Mutations of an antibody Fv against a Streptomyces NTF2 family protein

The target is a nuclear transport factor 2 (NTF2) family protein from an unclassified Streptomyces.

Target sequence: MSDENRNIVRQALATLLETGSTEALAPLLSEGFTHHRPGGITSTKAEWLAAVEAAIAPTAGMEVGIDHLLADGDHVVVHSRRGLPDGGPEIVVVDLWRVEQGLIAEGWEVIEPVARAAANLSWWEPDAG

Starting Fv, numbered sequentially along each chain: VH: QVQLVQSGAEVKKPGASVKVSCKASGYTFTHFAIHWVRQAPGQGLEWMGWISGYNGATNFAQIFQGRVTLTRDTSISTAYMDLNRLKSDDTAVYYCARLLQFGPLVPLNGLDVWGAGTTVTVSS VL: DIQMTQSPSSLSASVGDRVTITCQASQDISINVNWYQQQPGKAPKLLIYDADVLDTGVPSRFSGSGSGTDFTFTISSLQPEDIGTYYCQQSYRGHTFGGGTKLEIK

Co-folded model of the target and the binder:
């Protein structure tokens, strides 16, 4: 059920990083876990966990708000706004997670810097210039 | 085990300053922010500001701008809150708390570990 | 700033009762609400984050619900150790606590 998969993702998120490591996160991911970003960027489970570990400190104090947490079938979507430490630009993030047999099997992440969002509109609105 | 241990009670006169310490143990200090929250006698919780354990970046509630300074010393995993130009209505318990850090799957933003509090009494 | 209006300001209930506390946000904050318990003489303790997720080790009798502007905190069967003051907190933009609900047994 999509509500069960949403709860699996939410529970996985609750187990995060109490001591500042990814140890509690790893068992919530399938052995074949893969993660994707635009531009054909793909990470294995080990590579993604290492990247998460490296990102923990630089994001200490990041301000975050969830705008939508949705589920449909085996997919969960997290739409959030994030402000980086040191007054870095605000970003919008969409994370899509696929759940399989109670584990998170695959993820996709799209990040858009808010300051650059207007440049993306020229693709959609070519006459607006 | 994750802990935040705060310095002892302080008695101050109006116009003085106070420095409260918050020593972290059981986790990697530089991976989290420390928030400061105070509670006047019989009153609710009032958020004061936060400091990043990583780079020392800070943010403050507007009411405290110019009176509060937040610092940290990563070599001893300790955060500090300095409040100056004390007034009698600054009498409160001052808490430090760790922000439950943003997760790679879904963002988190709760204060999961709290110090026991430091009572600061400002009286003439 | 986002204001959190918490009600009731106090309540008294018996062991075994279902207890409900509400918070209303001044604007849509999606699910960005946390709930804290403060027992007398102690520091606050995180119970629930993101509206309905229990923190590690929190008993299952505690629950949260809601999204948008209206949020509910529930104790399904009140226990003697649940005495204290309960606070909601928005975490959508900034960090604003509700005014608190003092819960007394009896």
């Amino acid at each position: 059920m999509s509500d069960e998969n949403r709860n699996i993702v939410r529970q996985a998120l609750a187990t995060l990083l109490e001591t500042g490591s990814t140890e509690a996160l790893a068992p919530l991911l399938s052995e074949g876990f893969t993660h994707h970003r635009p531009g054909g960027i793909t990470s294995t489970k080990a590579e993604w966990l290492a990247a998460v570990e490296a990102a923990i400190a630089p994001t200490a104090g990041m301000e975050v708000g969830i705008d939508h947490l949705l589920a449909d079938g085996d997919h969960v979507v997290v739409h959030s706004r994030r402000g980086l430490p040191d007054g870095g630009p605000e970003i919008v993030v969409v994370d899509l997670w696929r759940v399989e047999q109670g584990l998170i099997a695959e993820g996709w992440e799209v990040i858009e810097p808010v300051a650059r969002a207007a440049a993306n509109l020229s693709w959609w609105e070519p006459d607006a210039g | 085990q994750v802990q935040l241990v705060q310095s002892g009670a302080e008695v101050k006169k109006p116009g003085a300053s106070v420095k409260v310490s918050c020593k972290a143990s059981g986790y990697t200090f530089t991976h989290f922010a420390i928030h400061w929250v105070r509670q006047a006698p019989g009153q609710g919780l009032e958020w004061m500001g936060w400091i990043s354990g990583y780079n020392g970046a800070t943010n403050f509630a507007q009411i405290f701008q110019g009176r509060v300074t937040l610092t940290r010393d990563t070599s001893i995993s300790t955060a500090y809150m300095d409040l100056n130009r004390l007034k009698s209505d600054d009498t409160a318990v001052y808490y430090c708390a760790r922000l439950l850090q943003f997760g790679p799957l879904v963002p988190l933003n709760g204060l999961d570990v709290w110090g026991a509090g430091t009572t600061v009494t400002v009286s003439s | 700033d986002i204001q959190m209006t918490q009600s009731p300001s106090s309540l008294s209930a018996s062991v075994g009762d279902r207890v409900t506390i509400t918070c209303q946000a001044s604007q849509d904050i999606s699910i960005n609400v946390n709930w804290y318990q403060q027992q007398p003489g102690k520091a606050p303790k995180l119970l629930i984050y993101d509206a309905d997720v229990l923190d590690t080790g929190v008993p299952s009798r505690f629950s949260g619900s809601g999204s948008g502007t209206d949020f509910t905190f529930t104790i399904s069967s009140l226990q003697p150790e649940d005495i204290g003051t309960y606070y909601c907190q928005q975490s959508y933009r900034g960090h604003t606590f509700g005014g608190g609900t003092k819960l007394e047994i009896k």

All structures and outcomes here are computed predictions, with no measured affinities behind them.

(1) Heavy-chain T30L/H31D/L105F with light-chain S30G ranks worse than the starting design. In CDR-H3, L105 sits among target L13, L25, W48, W97 and I104, its backbone hydrogen-bonded to W97. Phenylalanine loses that bond and meets only target W48 and V52, suggesting that the ring fits this hydrophobic pocket poorly. Heavy-chain H31D and light-chain S30G also remove hydrogen bonds to the target backbone, so the cost may be shared.

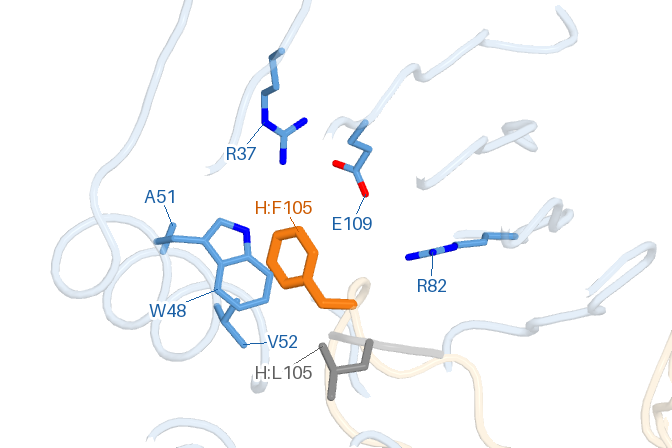
Heavy-chain L105F, with the old binder laid onto the new pose, showing the old side chain in gray, the new in orange and target residues including W48, V52 and R82 in blue. Only one of the repeated predictions is pictured each time, with dashes for its possible hydrogen bonds; the text counts only contacts that most of the models share.

(2) Heavy-chain N55Q/V106I with light-chain V53T/S91K outperforms the starting design in silico. Heavy-chain I106 keeps target L13 and trades V78 for L16 and L17, helix leucines that suit an aliphatic partner. Heavy-chain Q55 hydrogen-bonds to the backbone of target P58 instead of to D86. Light-chain T53 adds a hydrogen bond to target R10, while light-chain position 91 still only grazes the target. No single mutation can be credited, and all four are carried forward.

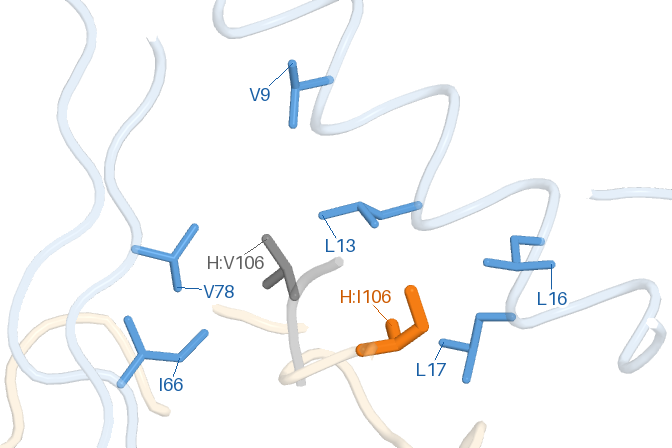
Heavy-chain V106I with target L13, L16, L17 and V78.

(3) Heavy-chain T30V/H31L/L100K with light-chain Y92F scores far below the best design so far. Heavy-chain positions 30 and 31 keep their contacts, but K100 loses target E18 and brings a charged residue beside nonpolar target L17. Lacking a hydroxyl, light-chain F92 gives up the hydrogen bond to target D67. Either change could contribute.

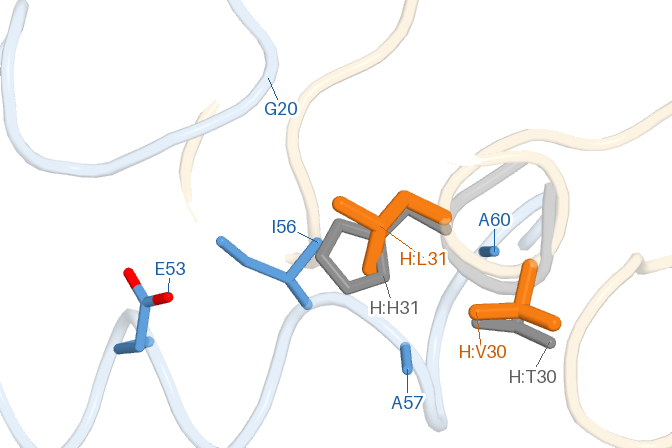
Heavy-chain T30V/H31L with target I56, A57 and A60.

(4) With heavy-chain Q101Y/P104A and light-chain Y92L, predicted affinity decreases sharply. Beforehand, heavy-chain Q101 hydrogen-bonds to the backbone of target G61 and M62, heavy-chain P104 rests against target A55, T59 and M62, and light-chain Y92 bonds to target D67. The mutant cannot be placed reliably on the target, so the fate of these interactions is unknown.

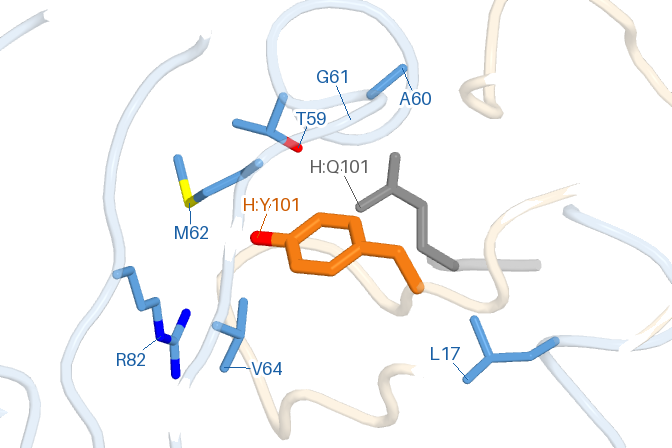
Heavy-chain Q101Y with target A60, G61 and M62.

(5) Heavy-chain P107W ranks about level with the best design so far and is not kept. Tryptophan retains proline's contacts with target I66 and V78 and adds L13 and V64, while heavy-chain W50 loses its hydrogen bond to target E63. The site appears to have room for bulk, but losses elsewhere may cancel the extra packing.

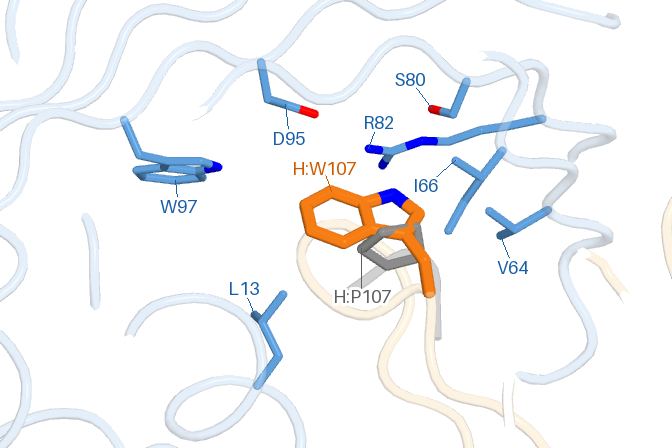
Heavy-chain P107W with target L13, V64 and I66.

(6) Light-chain N32L ranks far lower. The asparagine lies against target G65 and I66 and hydrogen-bonds to the I66 backbone. Leucine is similar in size, but its side chain cannot make that bond. The amide therefore seems important for holding this target strand, although the mutant yields no dependable pose to inspect.

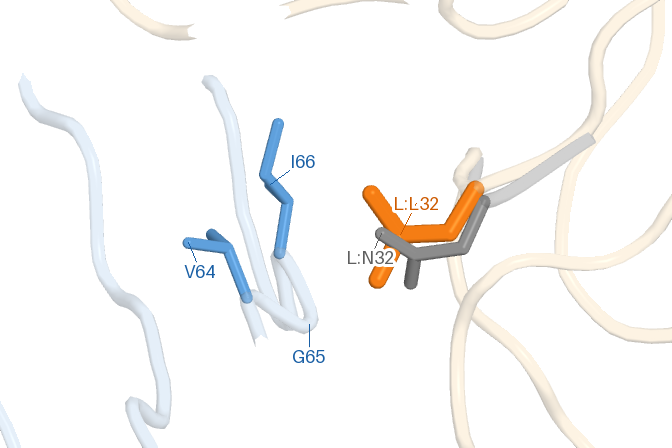
Light-chain N32L, laid onto the earlier design's pose, with target V64, G65 and I66.

(7) Heavy-chain Q101K underperforms in silico by a wide margin. Lysine keeps a hydrogen bond to the target M62 backbone but loses glutamine's bond to G61 and its packing against A60 and G61. A neutral amide, which can both donate and accept hydrogen bonds, probably suits this loop better than a charged group that only donates.

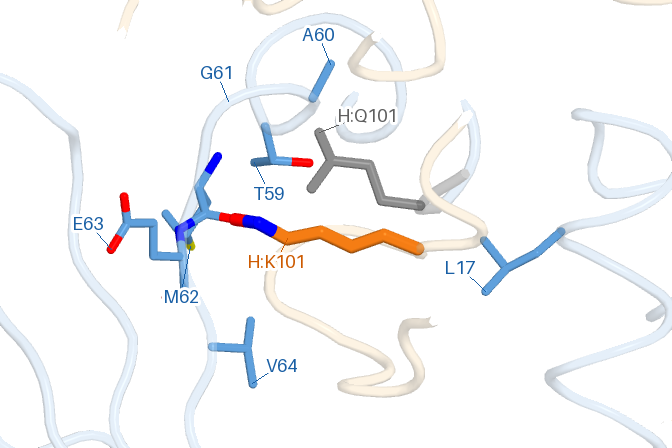
Heavy-chain Q101K with target A60, G61 and M62.

(8) Predicted affinity increases with heavy-chain G103L, which is carried forward. Glycine only brushes target T59 and M62, whereas leucine packs against both. Further along CDR-H3, P104 gains target W48 and V52, and L105 regains its backbone hydrogen bond to target W97. The added side chain plausibly fills a gap and helps seat the loop tip.

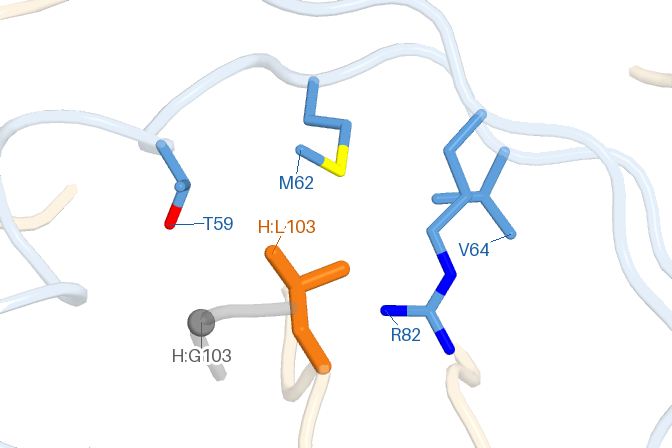
Heavy-chain G103L, with the old binder laid onto the new pose, beside target T59, M62, V64 and R82.

(9) Heavy-chain L103N scores below the best design so far. Asparagine leaves target T59 and M62 for L13 and L16, hydrogen-bonding to the L13 backbone. The new bond apparently does not repay the lost nonpolar packing, and leucine stays.

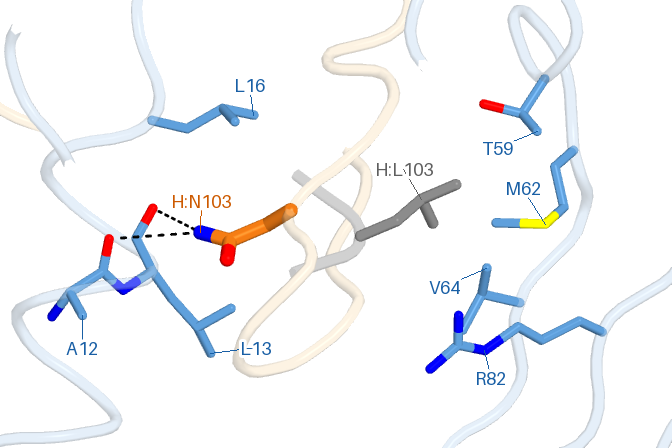
Heavy-chain L103N with target L13, L16, T59 and M62.

(10) Heavy-chain L100G/L108I/G110A ranks higher and becomes the best design so far. Isoleucine at position 108 packs against target L13, where leucine only grazes target I66. Glycine at 100 largely releases target L17, which heavy-chain F32 picks up, and position 110 has no lasting target contact before or after. A better fit along the target helix may explain the gain, but the individual contributions are unresolved.

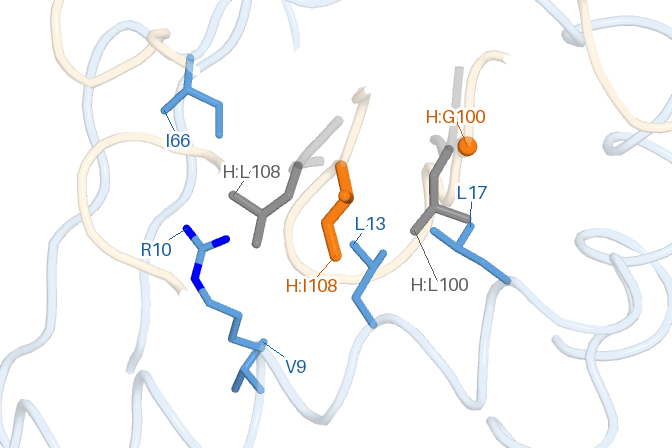
Heavy-chain L100G/L108I with target L13, L17 and I66.

(11) The light-chain reversion T53V leaves predicted affinity essentially unchanged. At this stage threonine simply rests against target R10, without its earlier hydrogen bond, and the similarly shaped valine does likewise. The hydroxyl seems dispensable here, though threonine is retained.

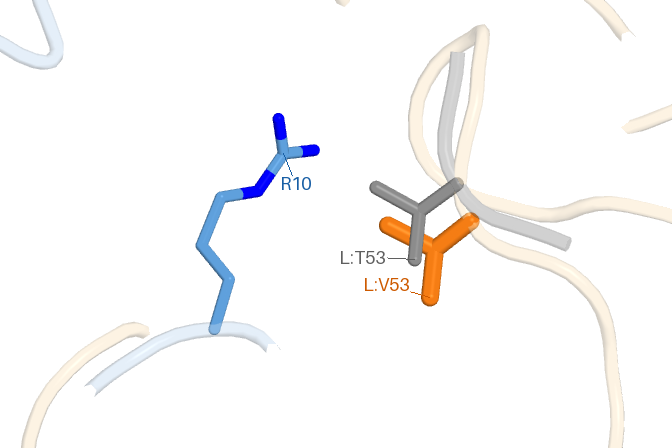
Light-chain T53V with target R10.

(12) Heavy-chain Y54R/N59R/L105Y ranks far worse. Leucine at 105 contacts target V9, L25, W97 and I104; tyrosine moves to W48, V52 and E109 and loses the backbone bond to W97. Heavy-chain P104 in turn loses target W48 and V52, as though displaced by the ring. In CDR-H2, R54 loses target P58 and R59 scarcely reaches the target, so these mutations may add to the cost.

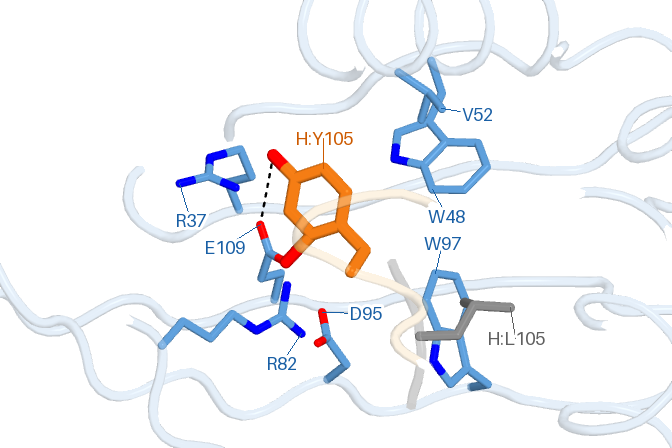
Heavy-chain L105Y, with the old binder laid onto the new pose, beside target W48, V52, W97 and E109.

(13) For heavy-chain F32Y/L105F/P107A with light-chain Y92F, predicted affinity decreases steeply. Heavy-chain Y32 gains hydrogen bonds to the backbone of target L17 and G20. However, heavy-chain F105 leaves target V9, L25 and I104, heavy-chain A107 retains only target V64, and light-chain F92 loses the bond to target D67. Each mutant with an aromatic residue at heavy-chain 105 loses ground, which suggests a shape mismatch, although none tests it alone.

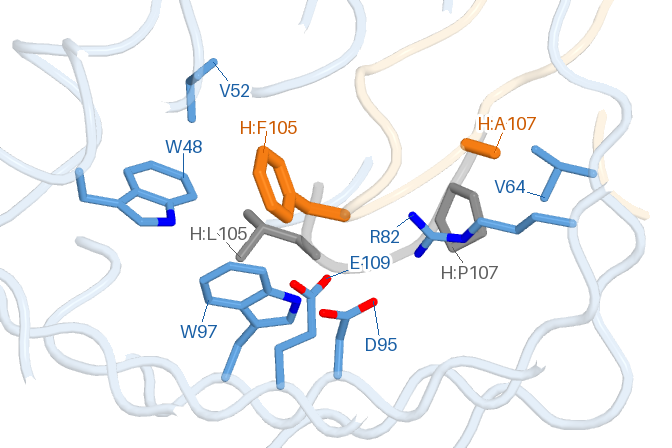
Heavy-chain L105F/P107A, with the old binder laid onto the new pose, beside target W48, V52, V64 and W97.

(14) Heavy-chain G100T/L103P with light-chain R93F scores far below the best design so far. Heavy-chain P103 keeps target M62 and gains a backbone bond to R82, but loses T59 and may constrain CDR-H3. Light-chain F93 removes a like-charge pairing with target R81 at the price of the salt bridge to E90. Heavy-chain position 100 remains peripheral, and the causes cannot be separated.

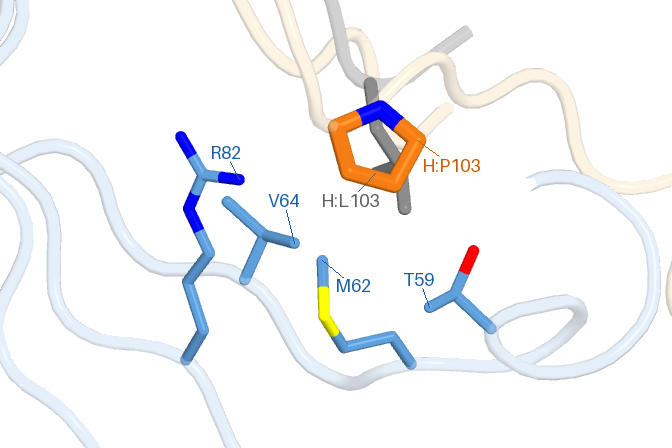
Heavy-chain L103P with target T59, M62 and R82.

(15) Heavy-chain G26K/I106Y with light-chain D50Q greatly underperforms in silico. Heavy-chain Y106 loses target V9 but gains L13, V78 and a hydrogen bond to R10. Neutral light-chain Q50 forfeits the salt bridge to target R10, and heavy-chain L105 loses its backbone bond to target W97. Heavy-chain position 26 hardly engages the target in either form. Lost charge pairing and crowding of CDR-H3 are both plausible causes.

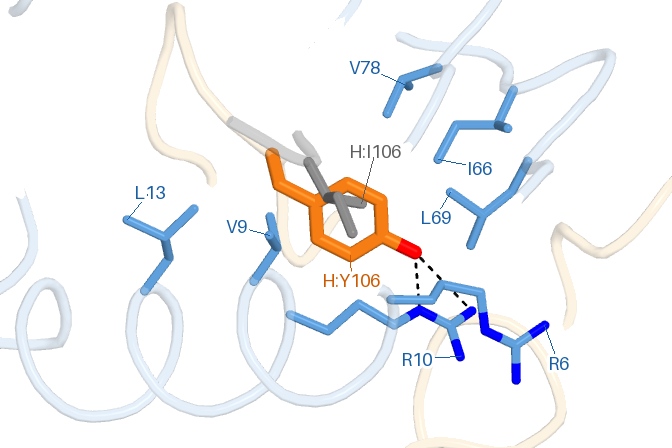
Heavy-chain I106Y with target R10, L13, L69 and V78.

The best design overall is mutant 10, which ranks far better than the start and has a confidently predicted interface. It carries heavy-chain N55Q/L100G/G103L/V106I/L108I/G110A and light-chain V53T/S91K.

Final sequence: VH: QVQLVQSGAEVKKPGASVKVSCKASGYTFTHFAIHWVRQAPGQGLEWMGWISGYQGATNFAQIFQGRVTLTRDTSISTAYMDLNRLKSDDTAVYYCARLGQFLPLIPINALDVWGAGTTVTVSS VL: DIQMTQSPSSLSASVGDRVTITCQASQDISINVNWYQQQPGKAPKLLIYDADTLDTGVPSRFSGSGSGTDFTFTISSLQPEDIGTYYCQQKYRGHTFGGGTKLEIK

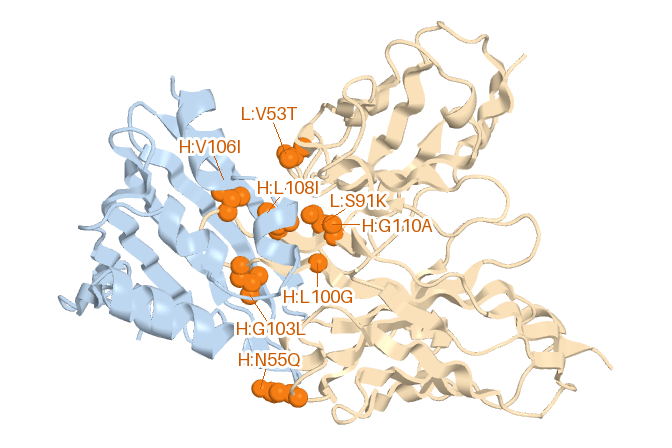
The final complex, with the target in pale blue, the binder in pale orange and side chains that differ from the start as orange spheres.

The predictions favor an aliphatic CDR-H3 tip fitted to the target's hydrophobic pocket. Heavy-chain L103, against target T59 and M62, is the only gain traced to a single mutation. Beside it, heavy-chain P104 meets target W48 and V52, L105 reaches target L25, W97 and I104, and I106 and I108 cover target V9 and L13. Extra bulk at heavy-chain 107 is tolerated without benefit.

Around this core, the predictions favor neutral amides that hydrogen-bond to the target backbone: heavy-chain Q101 at target M62 and light-chain N32 at target I66. Combined mutants suggest, less directly, keeping light-chain D50, Y92 and R93 paired with target R10, D67 and E90, respectively. The clearest mutations to avoid are light-chain N32L and heavy-chain Q101K and L103N; aromatic rings at heavy-chain 105 are probably unfavorable too. Added contacts do not reliably raise predicted affinity when they displace existing ones.